Designing a minibinder against a DUF4351 protein

A phenylalanine near the start of a helix offers its aromatic ring to a binding partner. It belongs to our target, a DUF4351 domain-containing protein from Alphaproteobacteria, which we approach with a 65-residue minibinder. Every structure and binding outcome here is computed, not measured.

Target sequence: MDQLSDLKRSDNPFAIITLVHLTAKRTKNHPDERFQEKKNITRSLYKQGLSRQKIIDLYRFIDGILSLPEKLDALFWEDLSRFEESQKMPYVTSVERIGIRKGEQIGEAKILTRLLQRRFGIVPEWASEKIAKAEPSSLEEWADRVLDTPTLDEIFADKL

Starting binder: DLSKSTYIKGILGLIKFVGEEVLKEFFDLDDLYDEVDEIDNDDKFLKILKKLEKAYEKAEKKKKQ

Here is the predicted structure of the unmutated complex.
């Protein structure tokens, strides 16, 4: 008897979002349970006959409501990517590289911050703000510079 | 705990998802948007979701005629 299957018999987006909202309330302060529920709800979307764009739109709403701590969020994205590949339905992961880029951006920002802290001690607020907003490609370039660039200003300078 | 902004963004996204043309058969859109702007707790949020759920069901049944 699959409770998830029962909840996913409706292709009504408002019923799905009601389930998501109730799940968010139930799993408050229980991130491991929220992770499993988010996974189950998201995977069920692919079994409802929904169009690609409807799945993308619903995912964005689910992701906004069922927030996870950073480590679990990265694991969730990796799990979703594997699931979509296995189903040959790369809807969210191919169009919303935001999720892939989000995980990459978060990881690269942490690495860059740690490198800067080790080399310069304190990372000033202006640098932290640049890191938080940067695309992964910028973070990669700045991280490469940390190894052999004398000052913070030069690390973040625009490429010549 | 969801903020007012999160409730409102969620509902606006779902209205766009379904399409205003579909919803206006069941709602005065100005009244609907006013009710959305008044969401400040879970009960109001769930109440609107229930209304929209029922309207969507009716609209989908008409498509299958």
């Amino acid at each position: 008897m699959d409770q998830l299957s029962d909840l996913k018999r409706s292709d009504n987006p408002f019923a799905i979002i009601t389930l998501v909202h109730l799940t968010a309330k139930r799993t408050k302060n229980h991130p491991d349970e929220r992770f499993q529920e988010k996974k189950n709800i998201t995977r069920s979307l692919y079994k409802q006959g929904l169009s690609r764009q409807k799945i993308i739109d619903l995912y964005r709403f689910i992701d906004g409501i069922l927030s996870l701590p950073e480590k679990l969020d990265a694991l969730f994205w990796e799990d979703l990517s594997r699931f979509e590949e296995s189903q040959k339905m790369p809807y969210v992961t191919s169009v919303e590289r935001i999720g892939i880029r989000k995980g990459e951006q978060i990881g690269e920002a942490k690495i860059l911050t740690r490198l800067l802290q080790r080399r310069f001690g304190i990372v000033p607020e202006w640098a932290s703000e640049k890191i938080a907003k940067a695309e992964p490609s910028s973070l990669e370039e700045w991280a490469d510079r940390v190894l052999d660039t004398p000052t913070l200003d030069e690390i973040f300078a625009d490429k010549l | 705990d969801l903020s007012k902004s999160t409730y409102i963004k969620g509902i606006l996204g779902l209205i766009k998802f379904v399409g205003e043309e579909v919803l206006k058969e069941f709602f005065d859109l100005d009244d609907l948007y006013d009710e959305v702007d008044e969401i400040d707790n879970d009960d109001k949020f769930l109440k609107i979701l229930k209304k929209l759920e029922k309207a969507y069901e009716k609209a989908e049944k008409k498509k299958k005629q």

That ring is target Phe14, initially touched by binder Leu14 and Val18 in helix 1 and Leu52 and Tyr56 in helix 4. Elsewhere, binder Asp42 hydrogen-bonds to target His21 and forms a salt bridge with target Lys25. Each candidate adds two mutations to the template, meaning the best design so far.

1. Problem: What do Asp1Tyr and Val18Tyr change about predicted binding? Solution: Nothing. The binder's first residue gives up its salt bridge with target Lys28. In helix 1, Tyr18 trades valine's contact with target Phe14 for target Pro13, Lys54 and Leu58, hydrogen-bonding to the Lys54 backbone. The binder shifts, and its Phe17 loses target Pro13 and Lys54. Gains and losses may roughly cancel, and the template stays.

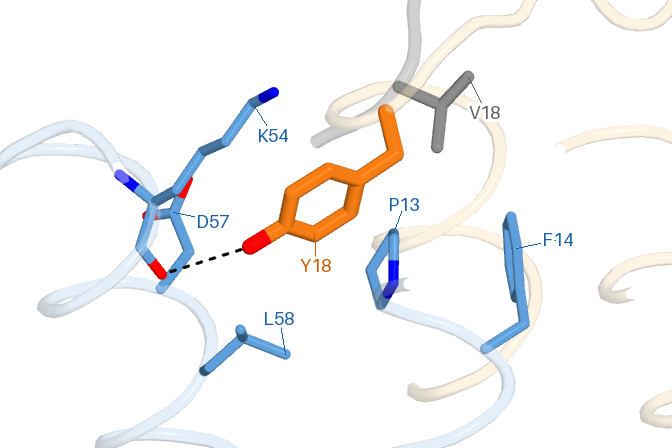
Val18Tyr, with the old side chain gray, the new one orange, and target Pro13, Phe14, Lys54, Asp57 and Leu58 blue. In every panel, a dashed line is a polar contact in that particular model; some don't hold up in repeat predictions, and the text doesn't count them.

2. Problem: Do Phe45Trp and Tyr56Val improve binding, or are they a liability? Solution: They are a predicted liability. In the template's helix 4, Phe45 rests against target His21, and Tyr56 against target Asn12, Pro13 and Phe14. The candidate cannot be placed reliably, so its contacts are unknown. Tryptophan may crowd one patch, or valine may leave the other uncovered.

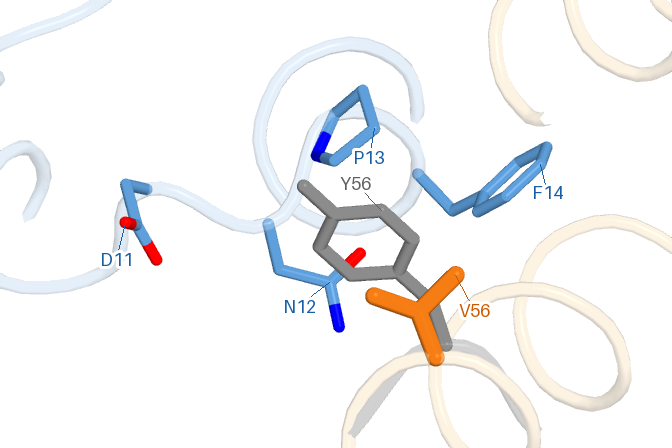
Tyr56Val, overlaid on the template's pose beside target Asn12, Pro13 and Phe14.

3. Problem: Could you tell me whether Asp37Gly and Leu46Glu improve affinity? Solution: Yes, predicted affinity improves. In helix 3, Asp37 has no stable contact, whereas Gly37 grazes target Ile111 and Leu115. In helix 4, Glu46 keeps leucine's contact with target His21 but loses target Leu22. The binder shifts, bringing its Thr6 onto target Ile65 and its Leu12 onto target Gly107. Removing a charge beside hydrophobic residues may allow this fit, though either mutation could be responsible. Both enter the template.

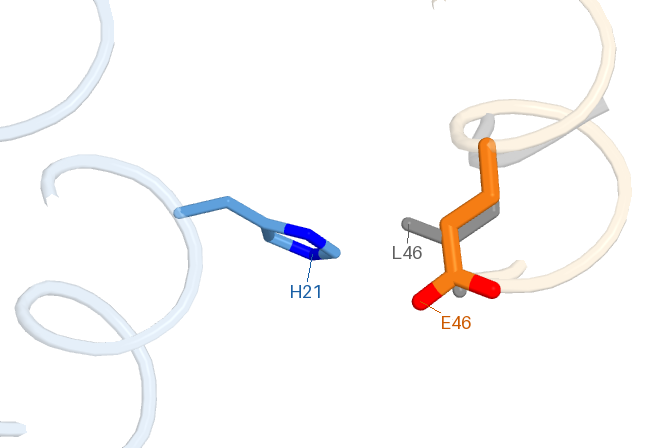
Leu46Glu beside target His21, with the earlier binder overlaid on the new pose.

4. Problem: Would Ile11Met with Leu49Ile be preferred over the template? Solution: Yes, it is predicted to bind better. Position 11 in helix 1 makes no lasting target contact before or after. In helix 4, Ile49 keeps leucine's contact with target Ile17 and adds target Phe14, which binder Leu14 now also touches. Isoleucine's branching may suit this hydrophobic patch, although methionine could contribute indirectly. Both mutations carry forward.

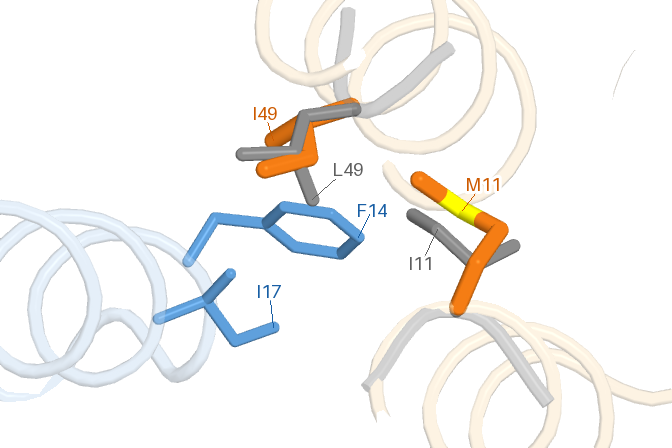
Leu49Ile and Ile11Met, with target Phe14 and Ile17.

5. Problem: What word describes the predicted effect of Ile8Val and Phe45Leu on binding? Solution: Decline, and a large one. Shortening Ile8 in helix 1 removes its contacts with target Glu108 and Ile111. Leu45 still reaches target His21 and Ile65, but misses Phe61, which the template's ring touches. Binder Asp30 also loses its salt bridge with target Arg114. The smaller side chains probably leave the interface underfilled.

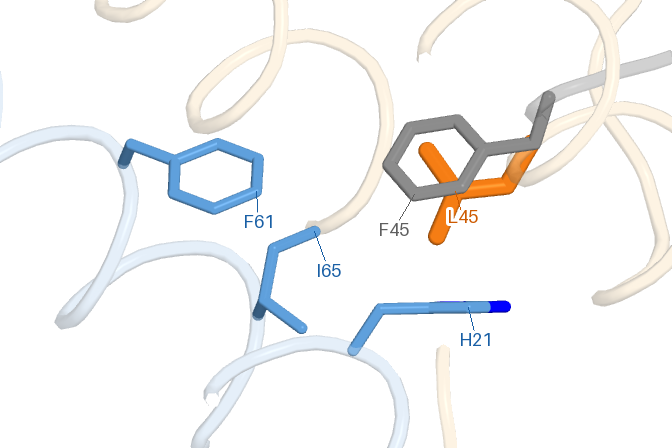
Phe45Leu, with target His21, Phe61 and Ile65.

6. Problem: Are Phe17Tyr and Phe45Met a help or a liability? Solution: A liability, according to the prediction. In helix 1, Tyr17 keeps phenylalanine's contacts with target Pro13, Lys54, Asp57 and Leu58. Met45 likewise retains target His21, Phe61 and Ile65. Binder Leu2 slips off target Ala24, but the contacts otherwise offer little explanation.

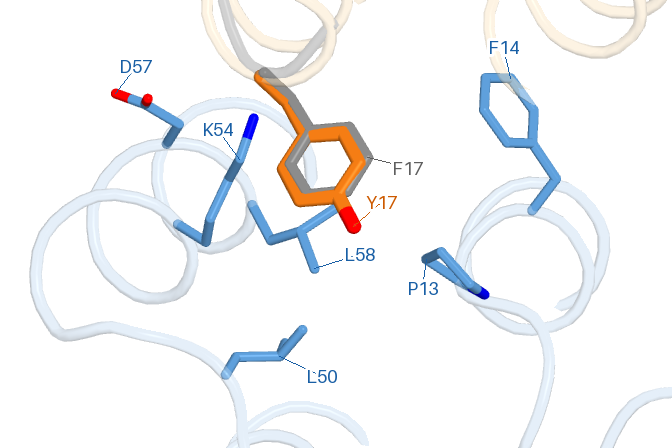
Phe17Tyr, with target residues including Pro13, Lys54, Asp57 and Leu58.

7. Problem: Can you say whether Leu2Tyr and Val36Thr raise affinity? Solution: No, predicted affinity drops sharply. In the template, Leu2 in the opening loop touches target Ala24, and Val36 in helix 3 brushes target Ile111. The candidate has no dependable pose to inspect. Extra bulk in the loop, or a polar hydroxyl beside that isoleucine, might be unwelcome.

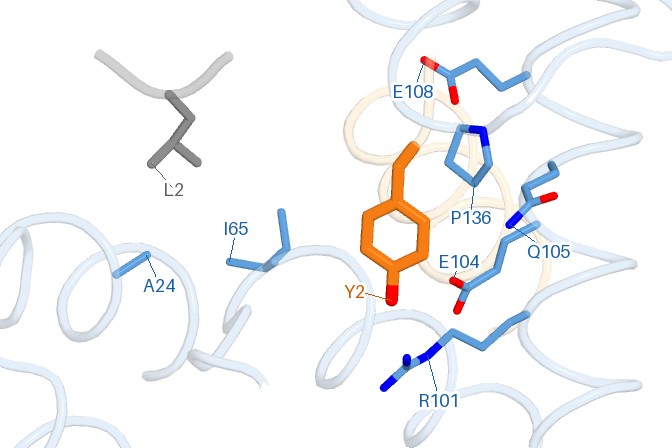
Leu2Tyr, overlaid on the template's pose, with target residues including Ala24, Ile65 and Glu104.

8. Problem: Would Phe17Gly with Phe45Leu engage the target better than the template? Solution: No, the template is expected to bind far better. Glycine gives up the ring's packing against target Pro13, Lys54, Asp57 and Leu58, and may also loosen helix 1. Leu45 keeps only target His21, losing Phe61 and Ile65. The binder shifts and its Tyr7 finds target His21 and Phe61, apparently without making up the loss.

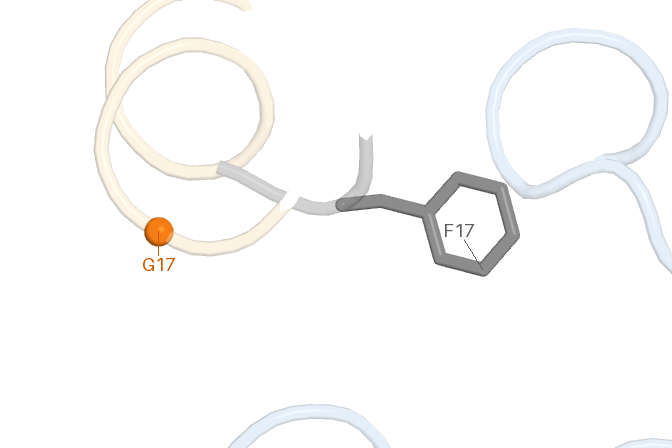
Phe17Gly, with the earlier binder overlaid on the new pose and no target residue near enough to draw.

9. Problem: What predicted effect do Leu14Ile and Phe17Leu have on binding? Solution: None. Ile14 in helix 1 meets the same target residues as leucine: Phe14, Ile17 and Phe61. Leu17 keeps the ring's packing partners but loses a backbone hydrogen bond with target Lys54, while binder Phe45 loses target Phe61. Similar hydrophobic side chains seem acceptable here. The template is unchanged.

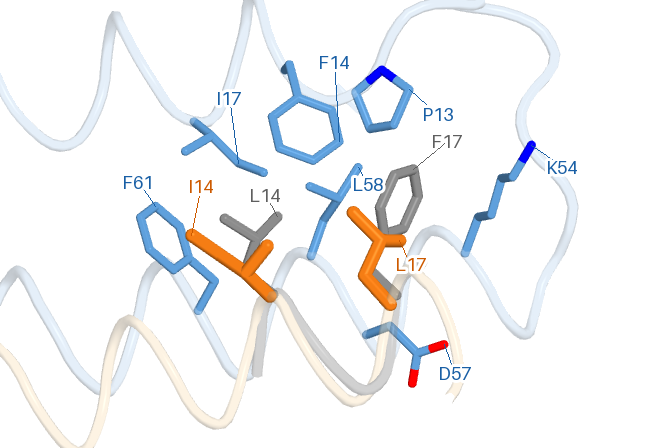
Phe17Leu and Leu14Ile, with target residues including Phe14, Ile17, Lys54 and Phe61.

10. Problem: Do Asp30Glu and Gly37Ala strengthen binding or weaken it? Solution: Neither; they are predicted to be about neutral. In helix 3, Glu30 preserves the salt bridge with target Arg114 but not the backbone hydrogen bond. Ala37 settles against target Leu115, which glycine only grazes. Binder Ser5 gains a hydrogen bond to target Asp144, while binder Val18 loses target Phe14. These trades appear to balance, and neither mutation is kept.

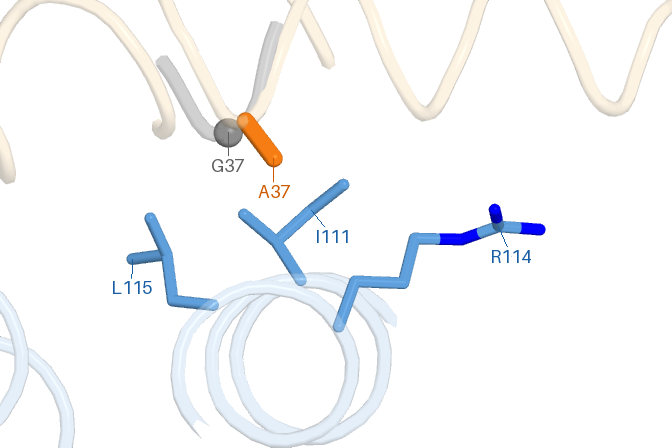
Gly37Ala, with target Ile111, Arg114 and Leu115.

11. Problem: Could you tell me whether Val36Leu and Glu46Asp increase affinity? Solution: No, modelled affinity falls steeply. Leu36, like valine, only skims target Ile111. In the current template, Glu46 lies against target His21 and forms a salt bridge with target Lys25; Asp46 instead hydrogen-bonds to that histidine. Binder Leu14 loses target Phe14, and binder Phe45 loses target Ile65. Aspartate may be too short to reach the lysine, though its effect is not isolated.

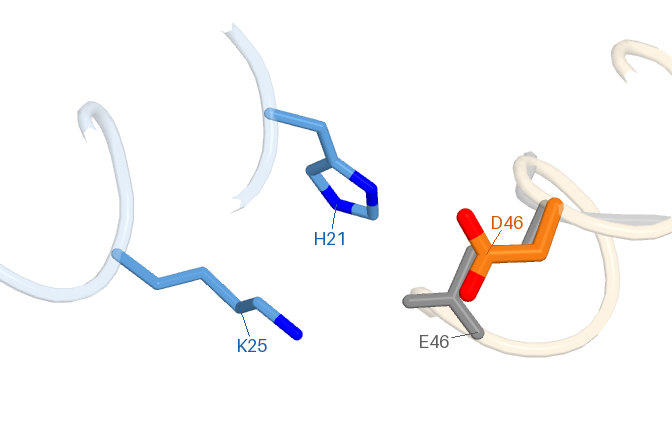
Glu46Asp, with target His21 and Lys25.

12. Problem: Is Leu14His with Asp42Leu preferable to the template? Solution: No, the template's predicted binding is far better. Histidine puts a polar ring where Leu14 meets the hydrophobic target residues Phe14, Ile17 and Phe61. In helix 4, leucine's side chain cannot reproduce Asp42's hydrogen bond to target His21 or salt bridge with target Lys25. Either mismatch could matter, but no trustworthy pose emerges to show how.

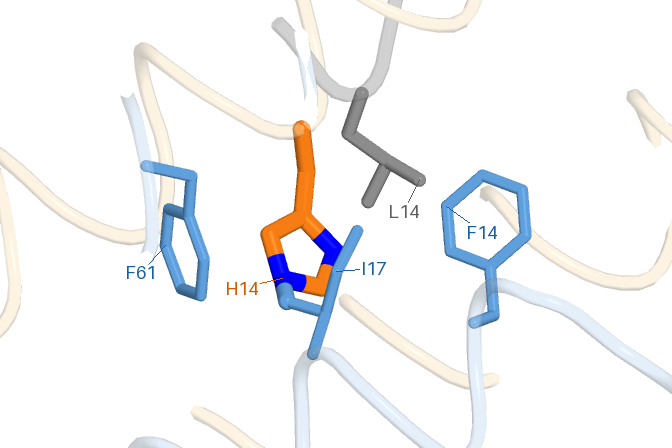
Leu14His, with target Phe14, Ile17 and Phe61.

13. Problem: How does predicted binding look with Leu14Ile and Leu52Phe? Solution: Similar. Ile14 again retains leucine's partners, and Phe52 in helix 4 touches target Phe14 just as Leu52 does. Binder Phe45 loses target Phe61 and Ile65. The larger ring finds no new partner, which may explain why it brings no evident benefit. The template stays.

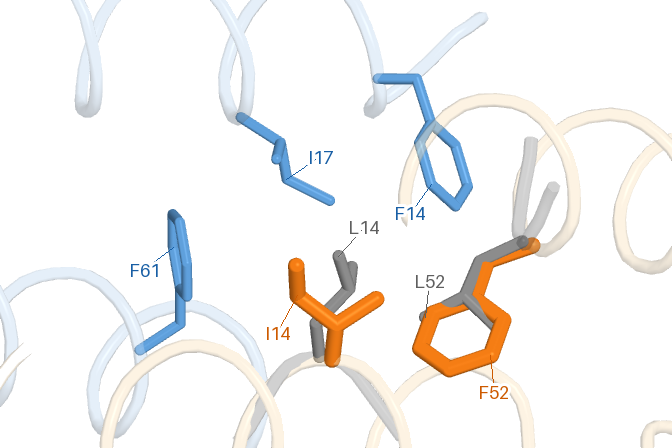
Leu14Ile and Leu52Phe, with target Phe14, Ile17 and Phe61.

14. Problem: Do Tyr33Ser and Tyr56Trp aid binding, or are they a liability? Solution: They are a liability in the prediction. Tyr33 in helix 3 spans target Ile111 and Arg114, whereas serine reaches only the arginine. Trp56 retains tyrosine's contacts with target Pro13 and Phe14. Uncovering the isoleucine is a plausible cost, though tryptophan's bulk could also matter.

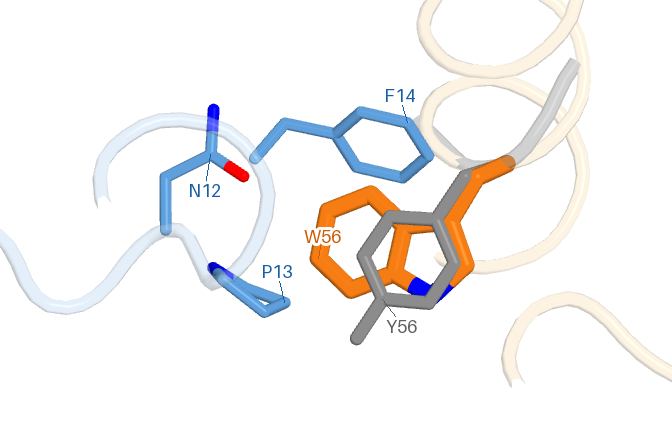
Tyr56Trp near target Asn12, Pro13 and Phe14, with the earlier binder overlaid on the new pose.

15. Problem: Can you say whether Ile8Val and Gly10Thr improve affinity? Solution: No, computed affinity drops a long way. Val8 holds target Ile111 but loses target Glu108. Nearby in helix 1, Gly10 just brushes target Phe61 and Ile65, while Thr10 presses against the latter. Binder Lys9 gains a salt bridge with target Glu108, but binder Asp34 loses one with target Arg114, and binder Phe45 loses target Phe61. Valine may be too small, or threonine too intrusive.

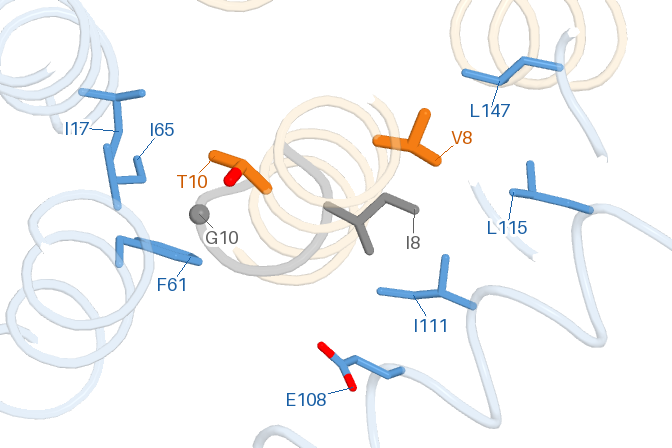
Ile8Val and Gly10Thr, with target residues including Phe61, Ile65, Glu108 and Ile111.

16. Problem: Would Lys4Pro with Tyr56Glu be preferred for engaging the target? Solution: No, the template is predicted to bind much better. Its Lys4, early in helix 1, touches target Ala143, and its Tyr56 covers target Pro13 and Phe14. Proline restricts the backbone, and glutamate offers a charge to a nonpolar patch. Both are possible causes, but the candidate's placement is too uncertain to tell.

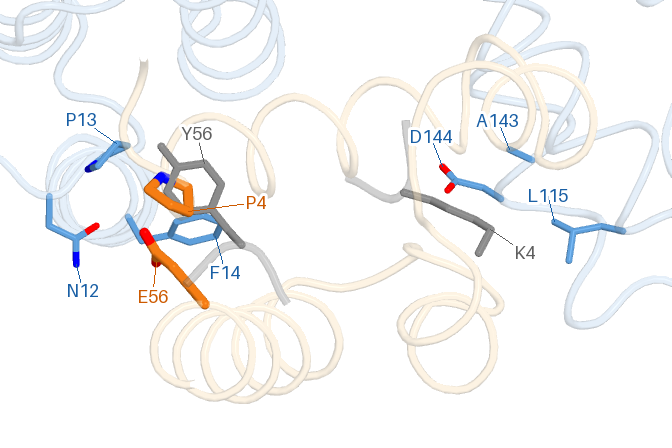
Tyr56Glu and Lys4Pro, overlaid on the template's pose, with target residues including Pro13, Phe14 and Ala143.

17. Problem: What word sums up the predicted effect of Asp1Ser and Gly13Ala on binding? Solution: Improvement. Ser1, like the template's aspartate, hardly reaches target Lys28. In helix 1, Gly13 only skims target Asp57, Arg60 and Phe61, whereas alanine nestles against the last two. Its methyl group may fill a gap and steady the helix, though a contribution from serine cannot be excluded. Both mutations join the template.

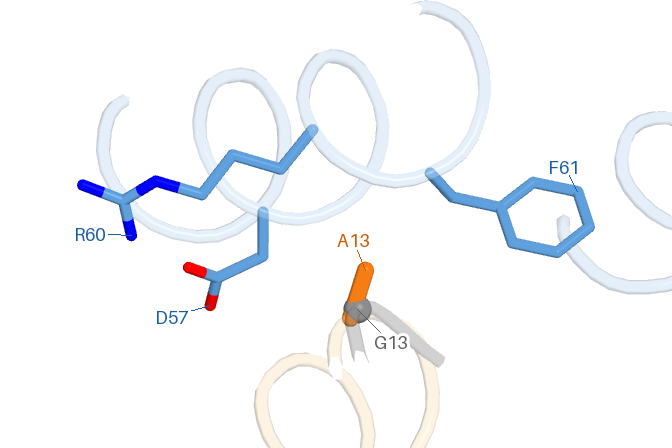
Gly13Ala, with target Asp57, Arg60 and Phe61.

18. Problem: Are Tyr33Ala and Glu53Pro an asset or a liability? Solution: They are predicted to be a severe liability. Alanine removes the ring that lies across target Ile111 and Arg114. Proline replaces a glutamate that hydrogen-bonds to target Asn12 and touches target Phe14, and it may kink helix 4. Without a reliable pose, these explanations remain inferences.

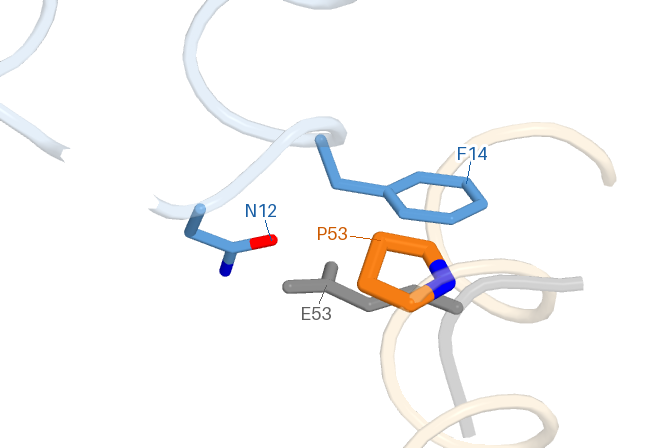
Glu53Pro, overlaid on the template's pose beside target Asn12 and Phe14.

The best design overall is candidate 17, which carries Asp1Ser, Ile11Met, Gly13Ala, Asp37Gly, Leu46Glu and Leu49Ile. It is predicted to bind far better than the starting binder, and its interface is modelled with confidence.

Final binder: SLSKSTYIKGMLALIKFVGEEVLKEFFDLDDLYDEVGEIDNDDKFEKIIKKLEKAYEKAEKKKKQ

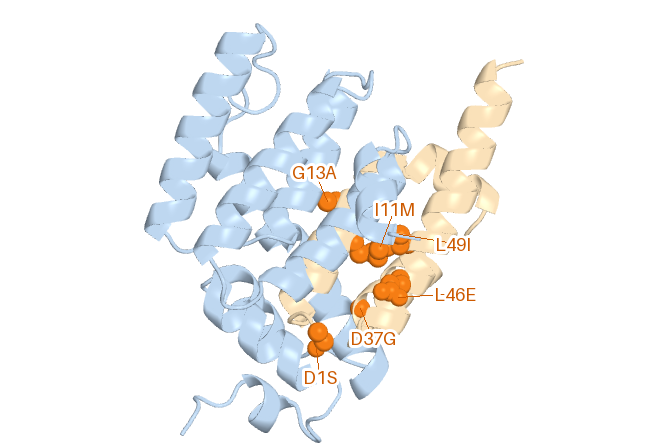
The final complex, with the target pale blue, the binder pale orange, and side chains that differ from the start as orange spheres.

So what does this target want? The predictions favor hydrophobic cover over target Pro13, Phe14, Ile17, Phe61 and Ile65, supplied chiefly by binder Leu14, Phe17, Phe45, Ile49, Leu52 and Tyr56, with a compact Ala13 alongside. Isoleucine at 14, leucine at 17 and phenylalanine at 52 appear tolerated, whereas every candidate replacing Phe45 or Tyr56 fares worse. Around target Ile111, the favored binder residues are Ile8, Leu12 and Tyr33, with a small, uncharged residue at 37.

The predictions also favor acidic side chains facing the target's positive charges: binder Asp42 and Glu46 by target Lys25 and neighboring His21, and binder Asp30, Asp34 and Glu38 by target Arg114 and Arg118. They argue against greatly shrinking the hydrophobic anchors, putting polar groups at binder positions 14 or 56, shortening Ile8 or Glu46, and introducing proline into the contacting helices. Because the mutations come in pairs, each of these preferences remains an inference about a single position.